# Designing a minibinder against a DUF3718 domain

A leucine on a helix of the target, the DUF3718 domain-containing protein from Pseudidiomarina aestuarii, lies against several strands of the 71-residue starting binder. All structures and binding effects described here come from modelling and are not experimental results.

Target: MMKWLIRITLSIIIGSSGYHIPSQAQQLGVQNVSADTALAICSFIRTNDTRALKQKLQYERKRLRDIYTSVRCNNLSLIQFALRHNAHDVGRFLAISANPDSVMQAGDMEWAKLNNLLDTPTGNVLRERMTCVRKSRVNGAEESCSQLFRNNDSRTENTLSFRR

Starting binder: MEFDFGLEPDEDYNKVLEEYEFKDENGKKYKAKLYYTRYKDTKTGELFRVYIFMLEIDGKKYYYVDIEKEE

A model of the two together, with the target as the first chain:
């Protein structure tokens, strides 16, 4: 059973995106993260504990973008796992803070759409951020899209974005 | 520093069940470890089986955490 689990796990991880995984692994792997830290990350997301997740990342001296592609929870990305558990406080933090290329490469928008989770607090932030990122890249703007959400914890009716 | 992440170990936490180590034809190193542990949710009392698969490629580590609720 355990050898079978290891072989199944290896097949799932490598077989489903084998050529992408080696390339992502070379760019986005995490140094000095432990199995304890990986478990803690998944656990804080499952329990919607944004403060604990932030404190753990700070203690490890890591940014979310440093670990996003290096940890999967129940074979889901961190945003997908948050959406699966309706963990929308931590999910909004993840949607704001993750590297946009990692979000696109994980297929988080498509996964959320297929599972009918885009119309949720996390899904709305994900959609708004990824739309902003796409606009910024087309326009060549240097503006950080994460800054557009700094005042959104109050559930404000409208955040006035700058005009270009 | 200690973190309360809502789970409490039920068993010996660093049990390595399986290890692999190999090199490809270009000398690139691969290491894989499968960890097993059990946790109890400190709020609900629910037990979880946890498998952690670590894959190390050329010194960079990747983690696949499988958290299963028991009963």
């Amino acid at each position: 059973m355990m050898k079978w689990l290891i072989r199944i796990t290896l097949s799932i991880i490598i077989g489903s995106s084998g050529y992408h995984i080696p390339s992502q692994a070379q760019q986005l792997g995490v140094q000095n993260v432990s199995a304890d830290t990986a478990l803690a990350i998944c656990s804080f997301i499952r329990t919607n504990d944004t403060r604990a997740l932030k404190q753990k990342l700070q203690y490890e001296r890591k940014r979310l973008r440093d670990i996003y592609t290096s940890v999967r929870c129940n074979n889901l990305s961190l945003i997908q796992f948050a959406l699966r558990h309706n963990a929308h406080d931590v999910g909004r933090f993840l949607a704001i803070s993750a590297n946009p290329d990692s979000v696109m490469q994980a297929g988080d928008m498509e996964w959320a759409k297929l599972n009918n989770l885009l119309d949720t607090p996390t899904g709305n932030v994900l959609r708004e951020r990824m739309t902003c990122v796409r606009k910024s890249r087309v326009n060549g703007a240097e503006e950080s899209c994460s800054q557009l959400f700094r005042n959104n914890d109050s559930r404000t009716e409208n955040t006035l974005s700058f005009r270009r | 520093m200690e973190f309360d992440f809502g789970l409490e170990p039920d068993e010996d936490y660093n049990k390595v069940l399986e290890e692999y180590e190999f090199k490809d034809e270009n000398g690139k190193k691969y290491k894989a470890k499968l960890y097993y542990t059990r946790y109890k949710d400190t709020k609900t009392g629910e037990l979880f089986r946890v498998y952690i698969f670590m894959l190390e490629i050329d010194g960079k580590k990747y983690y696949y955490v499988d958290i299963e609720k028991e009963e």

That leucine, Leu39, meets binder Tyr39, Val50, Val65 and Ile67. The binder's fourth strand also pairs with the target backbone at Ser70, Arg72 and Asn74. Each variant is built on the best design so far and compared with it, and its mutations are kept only if it ranks better.

## Phe53→Trp and Tyr62→Met

This pair leaves predicted affinity about the same. Binder Phe53 rests against target Ile6, Leu10 and Ile13, whereas the bulkier tryptophan only grazes Ile6. Methionine lacks the hydroxyl of binder Tyr62 and trades a hydrogen bond to the target Gln26 backbone for contact with Ser70.

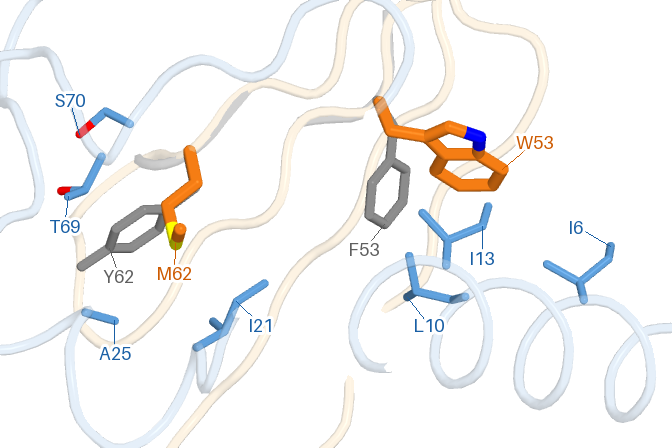
Phe53→Trp and Tyr62→Met near target Ile6, Leu10, Ile13 and Ser70, with old side chains gray, new ones orange and target residues blue. Each close-up shows one of several predicted models, with close polar atoms joined by dashes; the text follows the consensus of the predictions, so the two can differ.

## Met1→Ile and Val50→His

Together these mutations are predicted to weaken binding. Binder position 1 has no lasting target contact either way. Histidine still touches target Leu39, but a polar ring may suit that greasy neighbor less than valine does. The binder repositions, and new hydrogen bonds to target Gln31 and Asn32 do not appear to compensate.

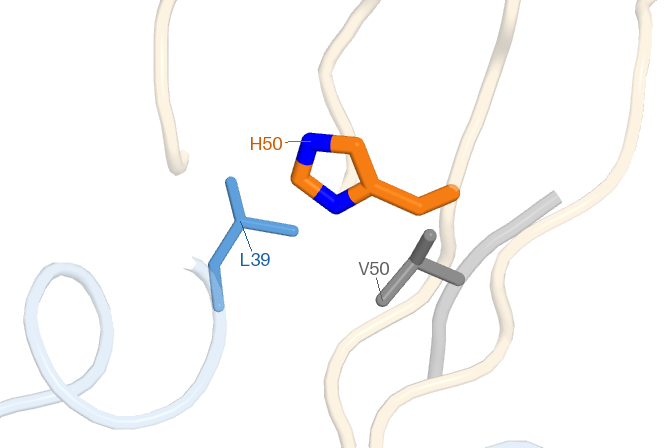
Val50→His beside target Leu39.

## Asp4→Pro and Phe53→Leu

This variant outperforms in silico and becomes the best design so far. Binder position 4, in a loop, goes from brushing target Phe44 to brushing Asp49. Leu53 keeps target Leu10 and reaches Tyr19, giving up Ile6 and Ile13.

The binder settles differently, with the backbones of its Gly59 and Lys61 now hydrogen bonding to target Asn32. A smaller side chain at 53 or a stiffer loop at 4 could allow this, but neither mutation is isolated.

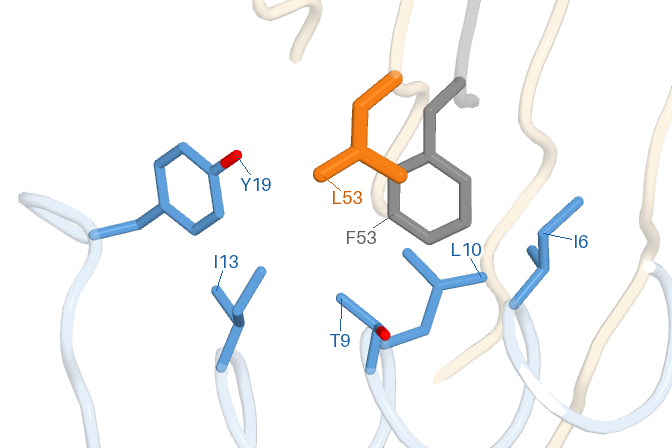
Phe53→Leu with target Ile6, Leu10, Ile13 and Tyr19.

## Tyr20→His and Val50→Lys

Predicted affinity is far lower with these mutations. On the binder's first strand, position 20 exchanges target Arg7 for Leu10. Lys50 stays against target Leu39, bringing a charge to a nonpolar contact. Both polar replacements of Val50 occur in poorer variants, suggesting a hydrophobic preference, though each has a companion mutation.

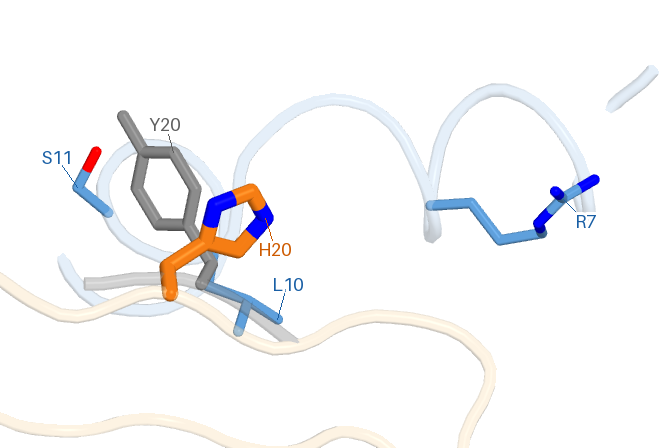
Tyr20→His near target Arg7 and Leu10.

## Tyr64→Trp

The variant ranks about level. Tryptophan, on the binder's fourth strand, retains the tyrosine's contacts with target Tyr19 and Arg72 and adds Ile13. The binder moves and its Leu53 loses Tyr19, which may offset the larger ring's reach.

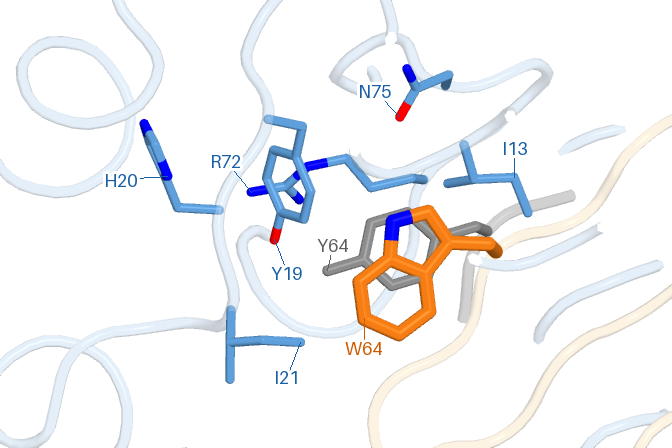
Tyr64→Trp among target Ile13, Tyr19 and Arg72.

## Asn14→Gln and Phe22→Ile

Little changes in predicted binding. The longer glutamine loses the hydrogen bond from binder loop residue Asn14 to target Asp36, and isoleucine loses Phe22's contact with target Ile14. Neither interaction seems essential, although binder Tyr39 regains target Leu39 in the altered arrangement.

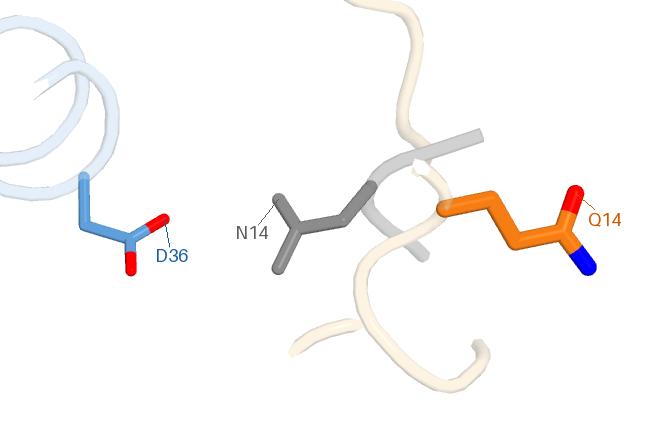
Asn14→Gln near target Asp36.

## Thr37→Tyr and Lys61→Tyr

The double tyrosine variant ranks worse. Binder Thr37 only skims target Leu39, while tyrosine lies against it and hydrogen bonds to Asp36. Tyr61 pairs with the target Val30 backbone instead of holding Asn32. As the binder shifts, its Gly59 also releases Asn32 and its Asn14 releases Asp36, losses that may outweigh the gains.

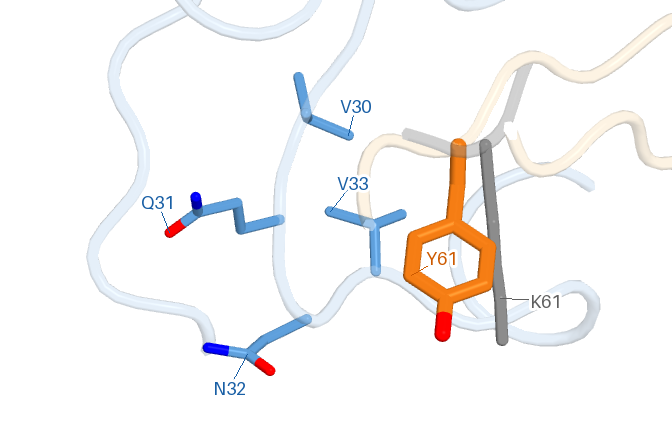
Lys61→Tyr beside target Val30 and Asn32.

## Leu34→Arg and Ile67→Val

These mutations are predicted to impair binding severely. Binder position 34 has no persistent target contact before or after. Val67 keeps the backbone hydrogen bond to target Asn74 but, one carbon shorter than isoleucine, no longer reaches Leu39 or Cys42. The hold on target Asn32 also disappears. Lost hydrophobic contact is a plausible cause, though arginine could disturb the binder's own sheet.

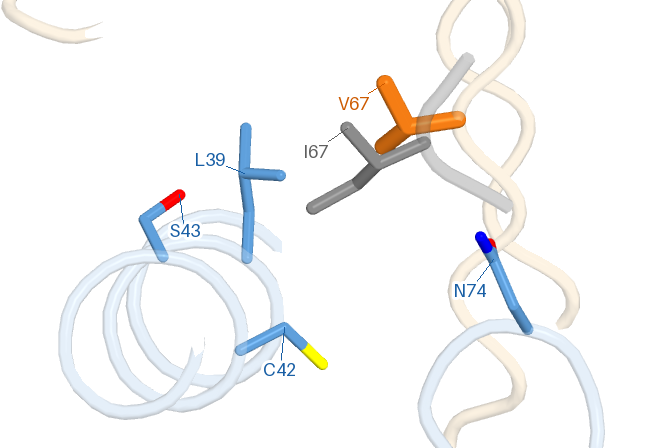
Ile67→Val with target Leu39, Cys42 and Asn74.

## Phe5→Met and Tyr13→Phe

Predicted affinity holds steady. Binder position 5 leaves target Ser43, and removing the Tyr13 hydroxyl ends its hydrogen bond to target Asp36. Binder Asn14 loses Asp36 too, so these polar loop contacts seem to contribute little.

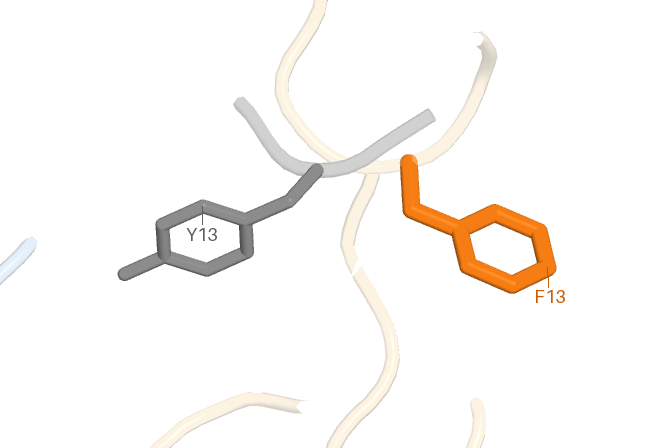
Tyr13→Phe, with the old binder overlaid on the new pose and no target residue near enough to draw.

## Tyr20→Arg

Arginine here makes no clear difference to the ranking. Binder Tyr20 leans on target Arg7, while its like-charged replacement finds no stable partner. This tolerance points toward Val50→Lys as the cause of the earlier large drop, although histidine at 20 is never tested alone.

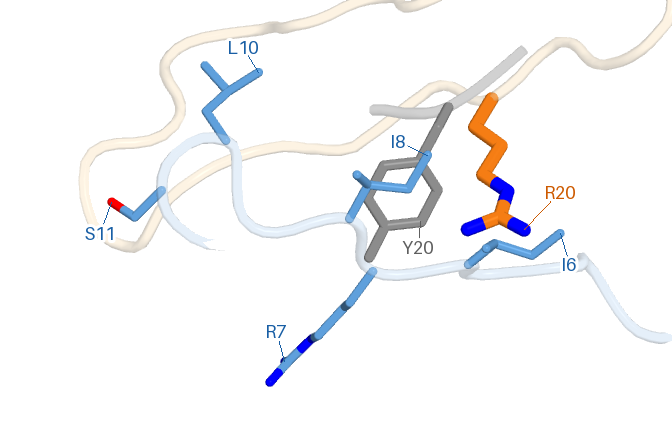
Tyr20→Arg near target Arg7 and Leu10.

## Phe22→Trp and Ile67→Lys

This variant underperforms badly in silico. Its placement on the target is too uncertain for new contacts to be read. Binder Phe22 ordinarily touches target Ile14, and Ile67 covers Leu39 and Cys42. A charge would suit that nonpolar patch poorly, consistent with the valine variant implicating position 67, but tryptophan may share responsibility.

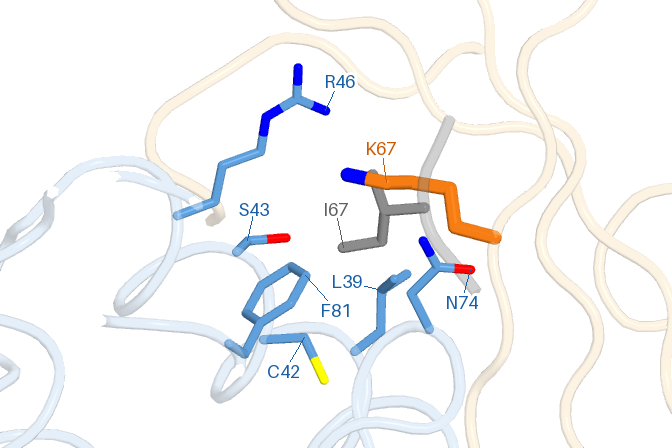
Ile67→Lys in an uncertain model, near target Leu39, Cys42 and Asn74.

## Asn14→Met

Methionine is predicted to strengthen binding, and it joins Pro4 and Leu53 in the best design so far. Binder Asn14 offers a hydrogen bond to target Asp36, whereas Met14 lies along Ala35, Asp36 and Leu39. This lone mutation probably works by covering more of the helix with a flexible nonpolar chain. Glutamine, similar in length but polar, makes no such contact in the earlier variant.

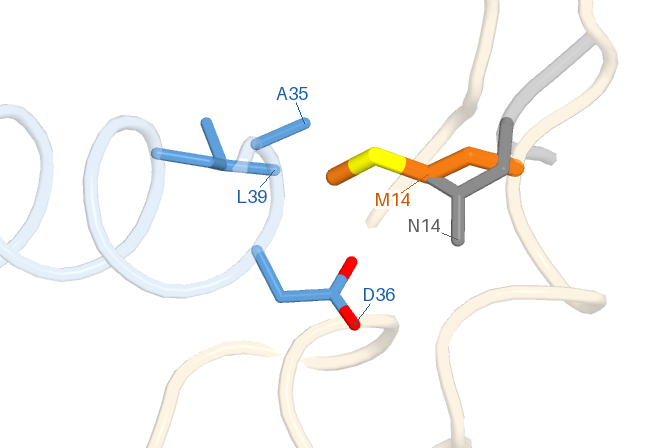
Asn14→Met against target Ala35, Asp36 and Leu39.

## Asp41→Tyr and Asp66→Asn

The pair performs much like the best design so far. Binder Asp41 grazes target Thr47; tyrosine rests on it and hydrogen bonds to Asp49. Position 66 leaves target Met2 and only brushes Asn74. Binder Glu18 loses its salt bridge with target Arg7, so gains and losses may cancel.

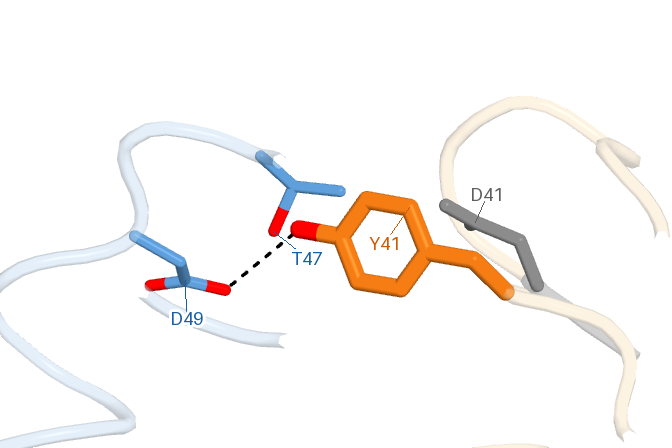
Asp41→Tyr beside target Thr47 and Asp49.

## Phe5→Lys and Asp41→Tyr

With this combination, predicted affinity is essentially unchanged. Binder Phe5 now has no regular partner, and lysine just skims target Phe44. Tyr41 spreads across target Phe44, Thr47 and Asp49, again hydrogen bonding to the last. However, the binder shifts, its Ile52 and Val65 losing target Ala35 and Leu39, perhaps trading central contacts for peripheral ones.

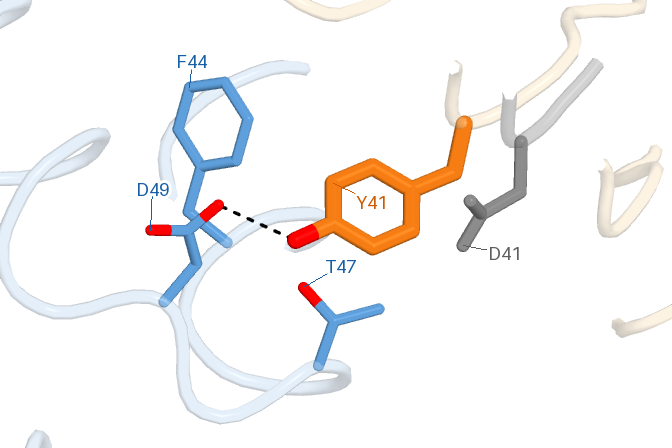
Asp41→Tyr with target Phe44, Thr47 and Asp49.

## Phe5→Lys and Asp10→Val

No appreciable change in binding is predicted. Neither binder loop position engages the target consistently before or after, which probably explains the tolerance for such different chemistry.

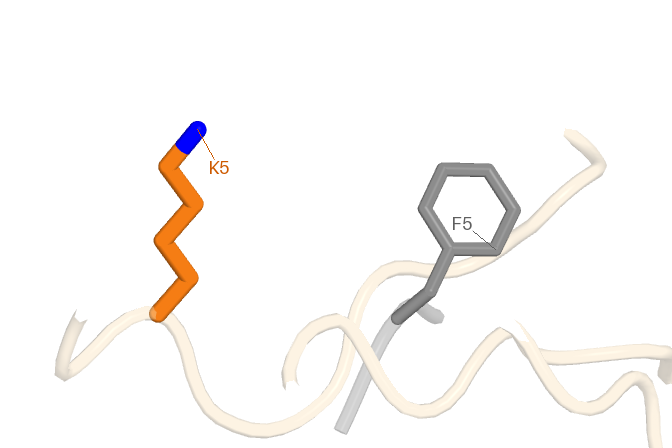
Phe5→Lys, with the old binder superimposed on the new pose and no target residue within drawing range.

## Tyr64→Trp with Met14 present

The tryptophan variant again ranks about the same. Binder position 64 keeps target Arg72 and adds Tyr19, but the binder moves, its Glu18 parting from target Arg7 and its Phe22 from Ile14. A larger ring brings no net predicted gain in either background.

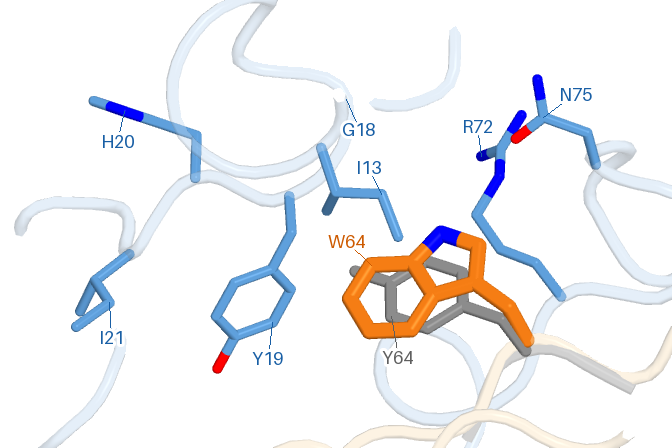
Tyr64→Trp near target Tyr19 and Arg72.

## Phe3→Asn and Tyr35→Arg

These mutations have a neutral predicted effect. Binder position 3 loses target Phe44, suggesting that this aromatic contact is dispensable. Arg35, on the second strand, touches target Ala35 as tyrosine does, perhaps through the nonpolar part of its chain.

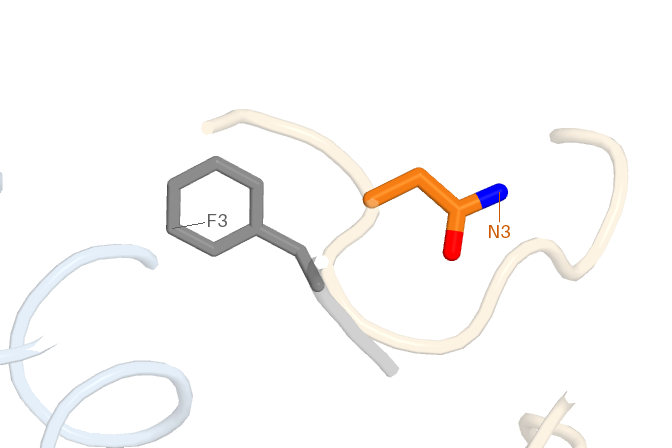
Phe3→Asn, with the old binder laid over the new pose and no target residue close enough to show.

## The resulting design

The best design overall carries Asp4→Pro, Asn14→Met and Phe53→Leu. It ranks far better than the start, and its interface is confidently predicted.

Final binder: MEFPFGLEPDEDYMKVLEEYEFKDENGKKYKAKLYYTRYKDTKTGELFRVYILMLEIDGKKYYYVDIEKEE

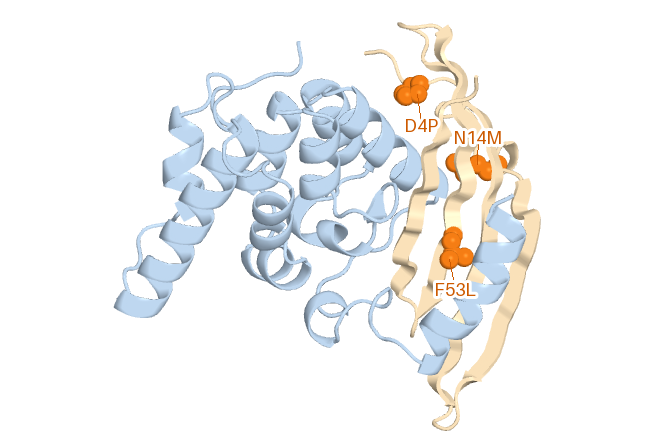
The final complex, with the target pale blue, the binder pale orange and the side chains that differ from the start as orange spheres.

## What the predictions favor

The predictions favor nonpolar cover over target Ala35, Ala38, Leu39 and Cys42, supplied mainly by binder Met14, Val50, Ile52, Tyr63, Val65 and Ile67. Methionine at 14 has the clearest support. Valine at 50 and isoleucine at 67 look worth keeping, though that evidence comes from paired mutations.

Backbone hydrogen bonds align the fourth strand, joining binder Tyr63, Val65 and Ile67 to target Ser70, Arg72 and Asn74, while binder Gly59 and Lys61 hold target Asn32. Binder Leu53 and Leu55 cover a further hydrophobic surface at target Ile6, Leu10 and Ile14. Leucine at 53 is favored in combination with Pro4.

The models argue against polar or charged side chains at binder position 50, a shorter or charged one at 67, and changes that loosen the hold on target Asn32. Larger aromatics at binder positions 41 and 64 add contacts without improving predicted affinity, and positions 3, 5, 10 and 13 tolerate the replacements tried.